Client: The target is holo-[acyl-carrier-protein] synthase from Alphaproteobacteria: MILGIGTDIVNIDRIGKIYNKFPHRFAHRILSTQEEVIYGQFQNNEQKIRYLAKRFAAKEAFVKALGIGMGDISFRDISILNDARGKPYIKFAKTIEFNMELSISDEHDYAVAFVVLWA

The starting minibinder is: RRRYRRLRIALGVEDPRFDKRLEALGVDVSDEEDIEIMVFFIKKITGTDKSDEELKALIRRILQ

Predicted structure:
Amino acid sequence: MILGIGTDIVNIDRIGKIYNKFPHRFAHRILSTQEEVIYGQFQNNEQKIRYLAKRFAAKEAFVKALGIGMGDISFRDISILNDARGKPYIKFAKTIEFNMELSISDEHDYAVAFVVLWA
Amino acid sequence: RRRYRRLRIALGVEDPRFDKRLEALGVDVSDEEDIEIMVFFIKKITGTDKSDEELKALIRRILQ
């Protein structure tokens, strides 16, 4: 049974603009502590910007899929990680009683994410 | 910050998920960099044509 669906599309250049203005503060507001460790390994600004754009889109999609339930949610409580095969997945700090599936795609100009919550 | 409902109404946003999406950003409205990030986020999710200064004034009035 599908409990929720969320999608979000993000203009990568728009992320680039806010990143260039507040590179440390913006990343801190979007990324979990675990994601910040991975993020800190990137040396190329384009890699950082694309990482942020994909995580922003995925977390927005997740929040939209949750709807108005589950109380207070912080982007920092959500980790978008990759398994050994490179598949992205959601790790969420709060206890949940549903399954989560995530797909992320990016192009030159955009990142898009799609989240399904199901039981 | 439950005051996001007042901000949503002031911006004419119909989607109540606005409140939770903005809350997820976790900004400190006493911090100027966080206010700038909130302005970016509001522009992205609403498409408003309000200026950055108009949005900052609205944020400070409603959320501070």
């Amino acid at each position: 049974m599908i409990l929720g669906i969320g999608t979000d599309i993000v203009n990568i250049d728009r992320i680039g603009k806010i990143y260039n203005k507040f590179p440390h503060r913006f990343a801190h507001r979007i990324l979990s502590t675990q994601e910040e460790v991975i993020y800190g390994q990137f040396q190329n600004n384009e890699q950082k910007i694309r990482y942020l754009a994909k995580r922003f889109a995925a977390k927005e999609a997740f929040v939209k899929a949750l709807g108005i339930g589950m109380g207070d949610i912080s982007f920092r409580d959500i980790s978008i990680l990759n398994d050994a095969r490179g598949k992205p997945y959601i790790k969420f700090a709060k206890t949940i009683e549903f399954n989560m599936e995530l797909s992320i795609s990016d192009e030159h100009d955009y990142a898009v994410a799609f989240v399904v919550l199901w039981a | 910050r439950r005051r996001y409902r007042r901000l949503r109404i002031a911006l004419g946003v119909e989607d109540p998920r606005f409140d939770k999406r903005l809350e997820a950003l976790g900004v400190d409205v006493s911090d100027e960099e966080d206010i700038e990030i909130m302005v970016f986020f509001i522009k992205k999710i609403t498409g408003t044509d309000k200026s950055d200064e108009e949005l900052k004034a609205l944020i400070r009035r409603i959320l501070q």

Consultant: Every structure and outcome here is a computed prediction, with no experimental confirmation.

Client: The binder's Lys20, in helix 2, lies against target Val63, Gly67, Ile68 and Gly69, and hydrogen-bonds to the backbone of Gly69 and Gly71. How does Lys20 to Asp affect the bound state?

Consultant: The predicted bound state is essentially unaltered, so the starting design remains the baseline. Aspartate keeps only the bond to target Gly69, which suggests the long lysine is dispensable.

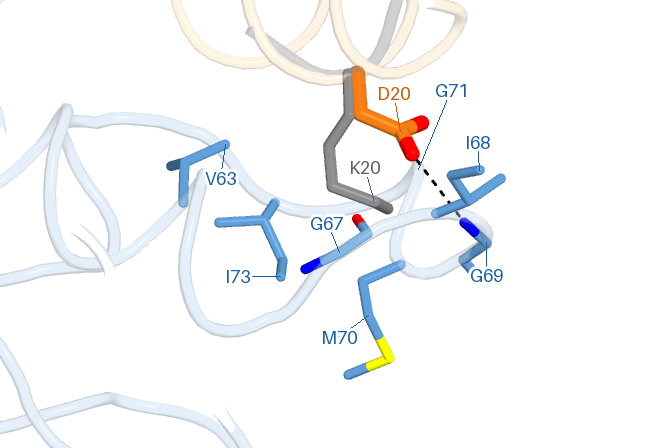
Lys20 to Asp near target Val63, Ile68 and Gly69, with the old side chain gray, the new one orange and target residues blue. Only one of the repeated predictions is pictured each time, with dashes for its possible hydrogen bonds; a bond that most other predictions lack is treated as absent in the text.

Client: Binder Glu33, in helix 3, touches target Phe22. Would Glu33 to Ile strengthen the grip?

Consultant: No, predicted binding stays roughly where it was, and Glu33 stays. Isoleucine touches target Arg25 as well as Phe22, with no evident benefit.

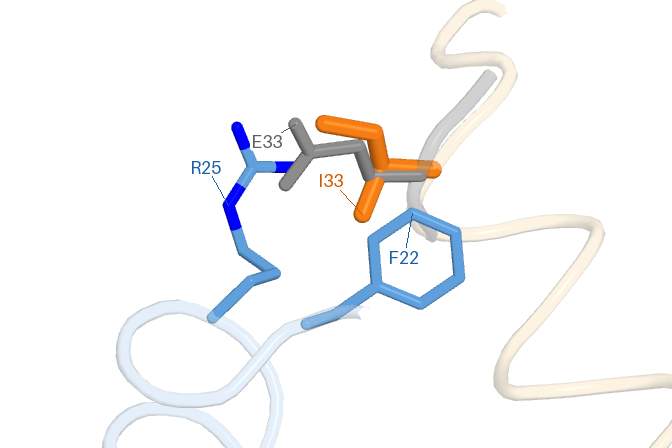
Glu33 to Ile, with target Phe22 and Arg25.

Client: Binder Lys44, in helix 3, forms a salt bridge with target Asp8 and rests against Arg14 and Phe56. Does Lys44 to His make a stronger or weaker binder?

Consultant: Stronger, as modelled, and His44 joins the baseline. It hydrogen-bonds to target Asp8 and meets Val10 and Phe56. Binder Arg21 gains a salt bridge to target Asp8, and binder Phe40 reaches target Phe56. The compact ring may suit this partly hydrophobic spot while leaving the aspartate available to the arginine.

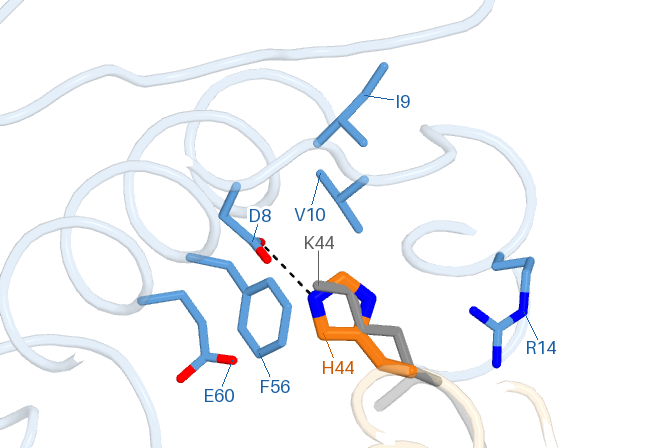
Lys44 to His, with target Asp8, Val10, Arg14 and Phe56.

Client: Binder Ile37, in helix 3, sits against target Ile18, Arg25 and Phe26. I'm deciding whether to order Ile37 to Val. Does it bind better or worse than the baseline?

Consultant: Worse; predicted binding drops, so Ile37 stays. Valine, one carbon smaller, keeps only target Phe26, and binder Arg21 loses its bridge to target Asp8. Either loss could contribute.

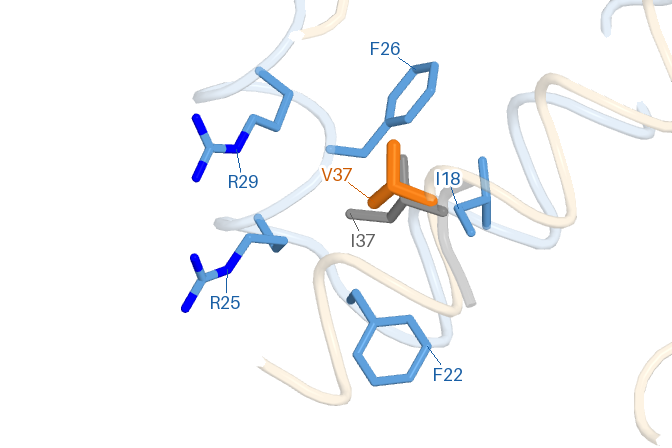
Ile37 to Val, with target Ile18, Arg25 and Phe26.

Client: Back to binder Glu33, beside target Phe22. Which direction does affinity move with Glu33 to Leu?

Consultant: Sharply downward in the prediction, so the baseline stands. Leucine touches target Phe22 and Arg25 just as isoleucine does, so local contacts don't explain the drop. Farther off, binder Arg1, Pro16 and Arg17 lose links to target Asp72, Ile68 and Lys64 respectively, perhaps reflecting a shift of the binder.

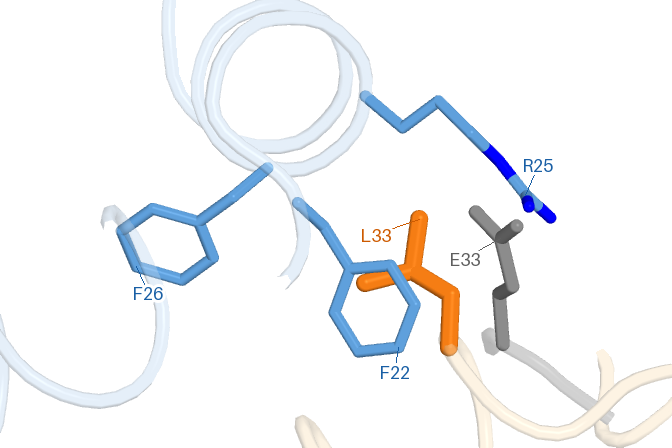
Glu33 to Leu, with target Phe22, Arg25 and Phe26.

Client: Gly26, in a binder loop, hydrogen-bonds through its backbone to target Arg29. Say what Gly26 to Asn does to the interaction.

Consultant: Nothing notable; the modelled interaction holds, and Gly26 stays. Asparagine makes the same bond, which needs no side chain.

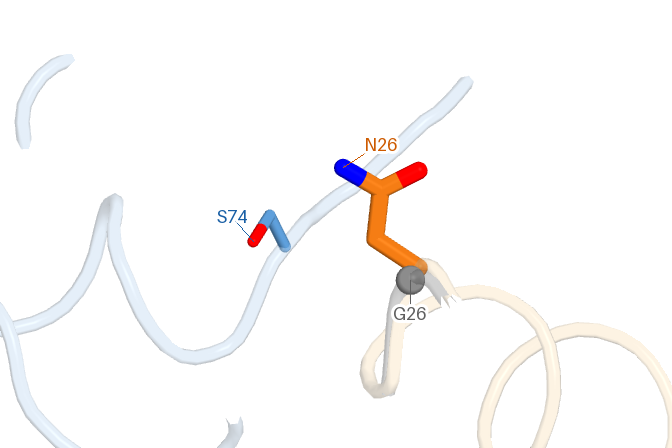
Gly26 to Asn, with target Ser74.

Client: How would you characterise the impact of Gly26 to Asp, at that same backbone contact with target Arg29?

Consultant: The computed bound state is about as stable as before, so the baseline is unchanged. The backbone bond persists, but aspartate forms no salt bridge with the arginine, which may be why the charge adds nothing.

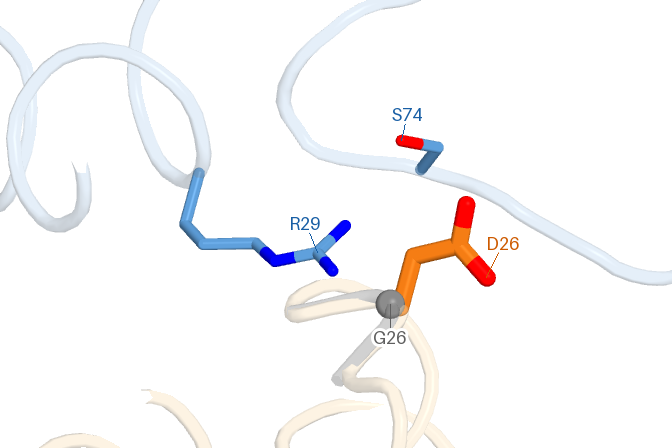
Gly26 to Asp, with target Arg29 and Ser74.

Client: Would Glu33 to Asn, where the binder meets target Phe22, strengthen the grip?

Consultant: No, expected binding is much the same, and Glu33 remains. Asparagine also touches target Phe22 and Arg25, so reaching that pair seems to say little about the outcome.

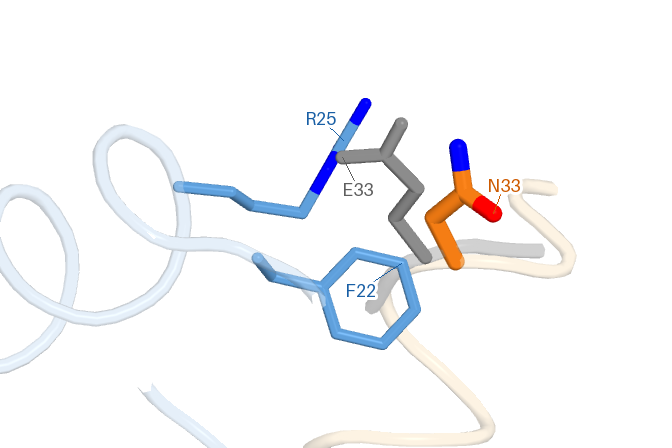
Glu33 to Asn, with target Phe22 and Arg25.

Client: Binder Ala24, in helix 2, makes backbone-to-backbone hydrogen bonds with target Ile73 and Phe75 and nestles against Ser74 and Phe75. Would you call the Ala24 to Gln variant stronger or weaker?

Consultant: Weaker, by prediction, so Ala24 is kept. Glutamine touches target Val63 and Ile73, but both backbone bonds vanish, and binder Pro16 and Arg17 lose contacts too. A small side chain probably lets the two backbones approach closely.

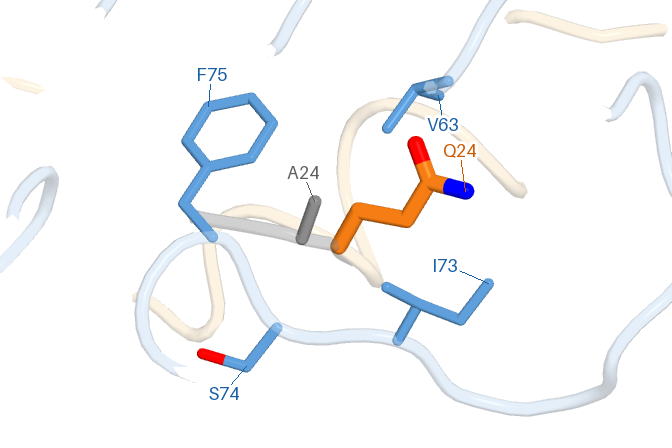
Ala24 to Gln, with target Val63, Ile73, Ser74 and Phe75.

Client: Binder Lys20 now touches target Val63, Gly67 and Ile68, and bonds to the backbone of Gly69 and Gly71. If I order Lys20 to Val, should I expect better or worse binding?

Consultant: Better; predicted binding improves, and Val20 joins His44 in the baseline. Valine touches only target Ile68, while binder Ile37 regains a contact with target Phe22. A short hydrophobic group may sit against isoleucine more cheaply than a flexible, charged one. That would also fit the lack of gain with aspartate, which is short but charged.

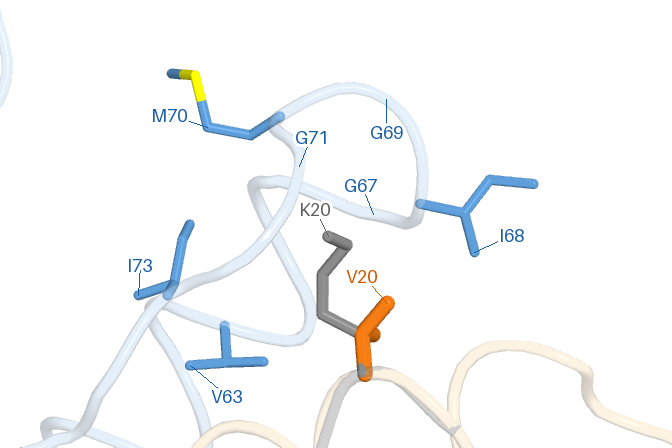
Lys20 to Val, with target Val63, Ile68, Gly69 and Gly71.

Client: Binder Arg21, in helix 2, forms salt bridges with target Asp8 and Glu60, but also lies against the like-charged Lys64. Which way does affinity move with Arg21 to Tyr?

Consultant: Predicted affinity falls steeply, so Arg21 stays. Tyrosine leans on target Val63 and Lys64, both bridges disappear, and binder Arg17 loses its bond to the target's Lys64 backbone. Pairing with the two acids apparently outweighs any repulsion from the lysine.

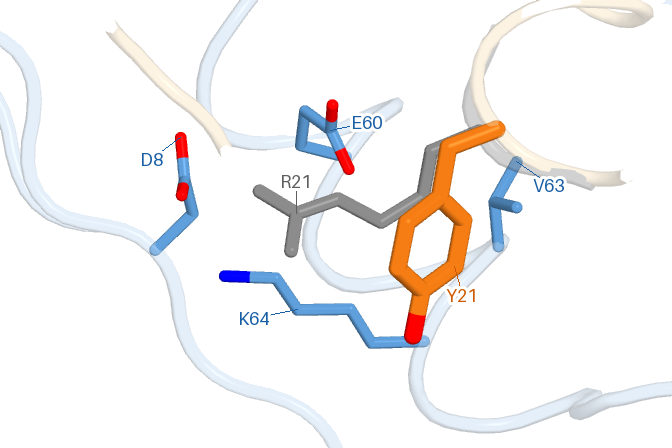
Arg21 to Tyr, with target Asp8, Glu60, Val63 and Lys64.

Client: Binder Phe41, in helix 3, contacts target Phe56, Glu60 and Phe75. What does Phe41 to Gln do to the interaction?

Consultant: It tightens the modelled interaction, and this step adds Gln41 to the baseline. Glutamine keeps target Phe56, gives up Phe75 and hydrogen-bonds to Glu60. An amide is plausibly a better neighbour for that carboxylate than a nonpolar ring. The gain comes even though binder Ala24 loses its bond to target Ile73.

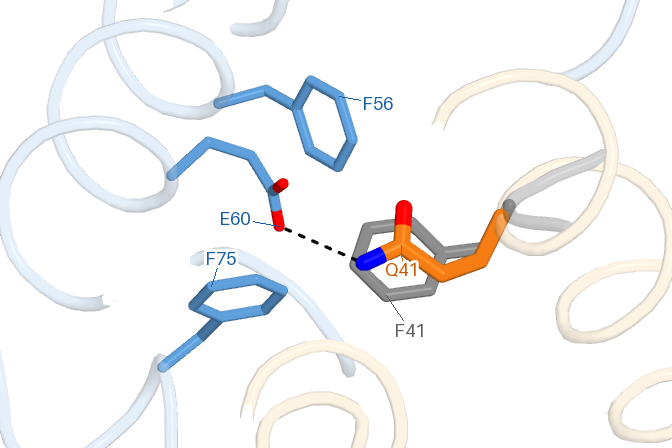
Phe41 to Gln, with target Phe56, Glu60 and Phe75.

Client: Val27, in the binder loop, only grazes target Arg29. How does Val27 to Ile affect the bound state?

Consultant: It is practically unaltered in the prediction, so Val27 remains. Isoleucine finds no lasting contact with the target, so its extra carbon probably has nothing to work on.

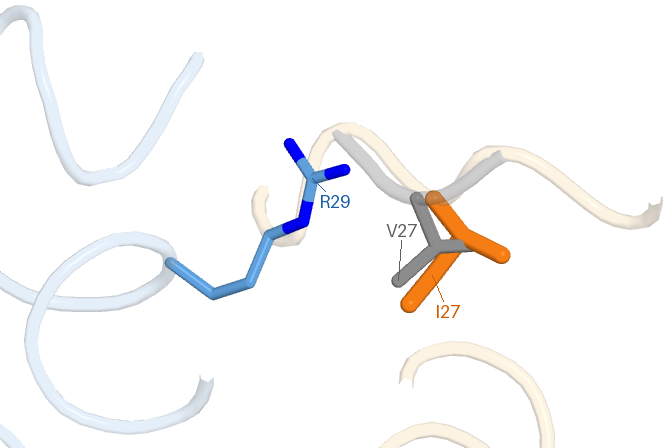
Val27 to Ile, with target Arg29.

Client: Binder Asp31, also in the loop, forms a salt bridge with target Arg25. Would Asp31 to Glu strengthen the grip?

Consultant: No, computed binding hardly moves, and Asp31 stays. Glutamate only brushes target Arg25, while binder Glu33 gains a contact with it. The original bridge seems expendable, perhaps because binder Asp34 also pairs with that arginine.

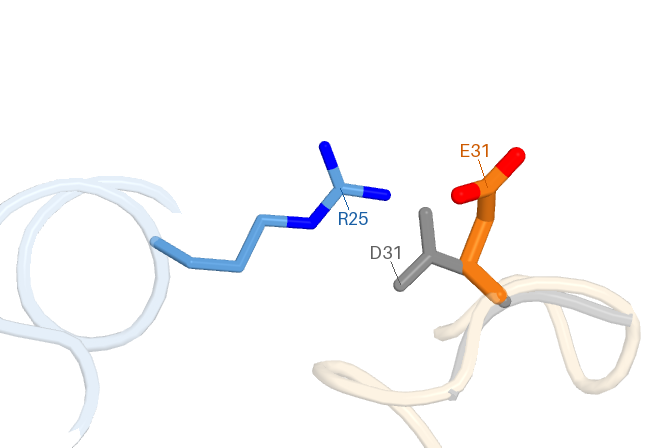
Asp31 to Glu, with target Arg25.

Client: With Gln41 in the binder, Arg21 still bridges target Asp8 and Glu60 beside Lys64. Does Arg21 to Tyr give a stronger or weaker binder on this baseline?

Consultant: Far weaker, as predicted, so Arg21 is retained. Tyrosine again trades both bridges for contact with target Val63 and Lys64. The binder's neutral Gln41 apparently cannot stand in for the positive charge.

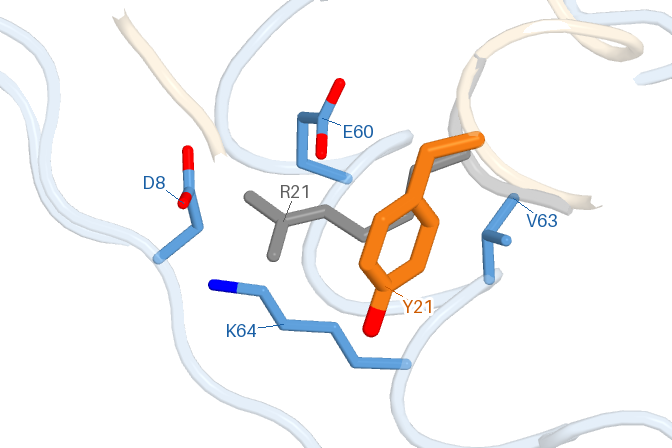
Arg21 to Tyr, with target Asp8, Glu60, Val63 and Lys64.

Client: Binder Ile37 still rests on target Ile18, Arg25 and Phe26. If I order Ile37 to Val on this baseline, is it better or worse?

Consultant: Neither; predicted binding is about the same, and Ile37 stays. Valine touches target Phe26 and Arg29, and binder Glu33 and Asp34 settle against target Arg25. This time binder Arg21 keeps its bridge to target Asp8. Those differences may cushion the substitution, whose cost seems to depend on the surrounding design.

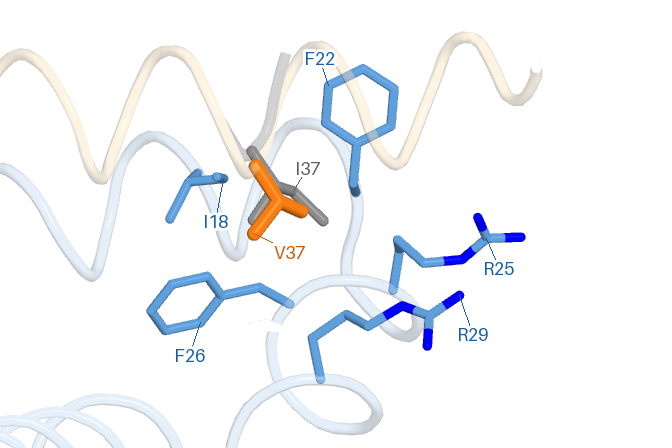
Ile37 to Val, with target Ile18, Arg25, Phe26 and Arg29.

Client: Which design comes out best overall?

Consultant: The one carrying Lys44 to His, Lys20 to Val and Phe41 to Gln. It is predicted to bind far better than the start, and its interface is modelled with confidence: RRRYRRLRIALGVEDPRFDVRLEALGVDVSDEEDIEIMVFQIKHITGTDKSDEELKALIRRILQ

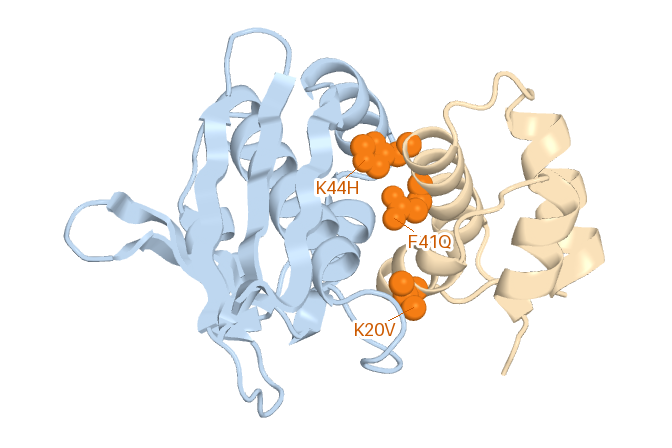
The final complex, with the target pale blue, the binder pale orange and the substituted side chains as orange spheres.

Client: So what does this target want from a binder?

Consultant: The predictions favor polar partners for the target's acidic Asp8 and Glu60: on the binder, arginine at 21 to bridge both, with histidine at 44 and glutamine at 41 supplying hydrogen bonds. Along helix 2 they favor small nonpolar side chains, with Val20 against target Val63 and Ile68, and Ala24 allowing a backbone bond to target Phe75.

On helix 3, Ile37 and Phe40 cover the hydrophobic patch around target Ile18 and Phe26, while binder Asp34 pairs with target Arg25 and Arg29, and binder Glu36 with target Lys21. Of these binder positions only 37 is varied, and isoleucine is the safer choice.

The predictions argue against tyrosine at binder position 21, glutamine's bulk at 24 and leucine at 33, though that last penalty is unexplained. The loop substitutions at 26, 27 and 31 bring no predicted gain.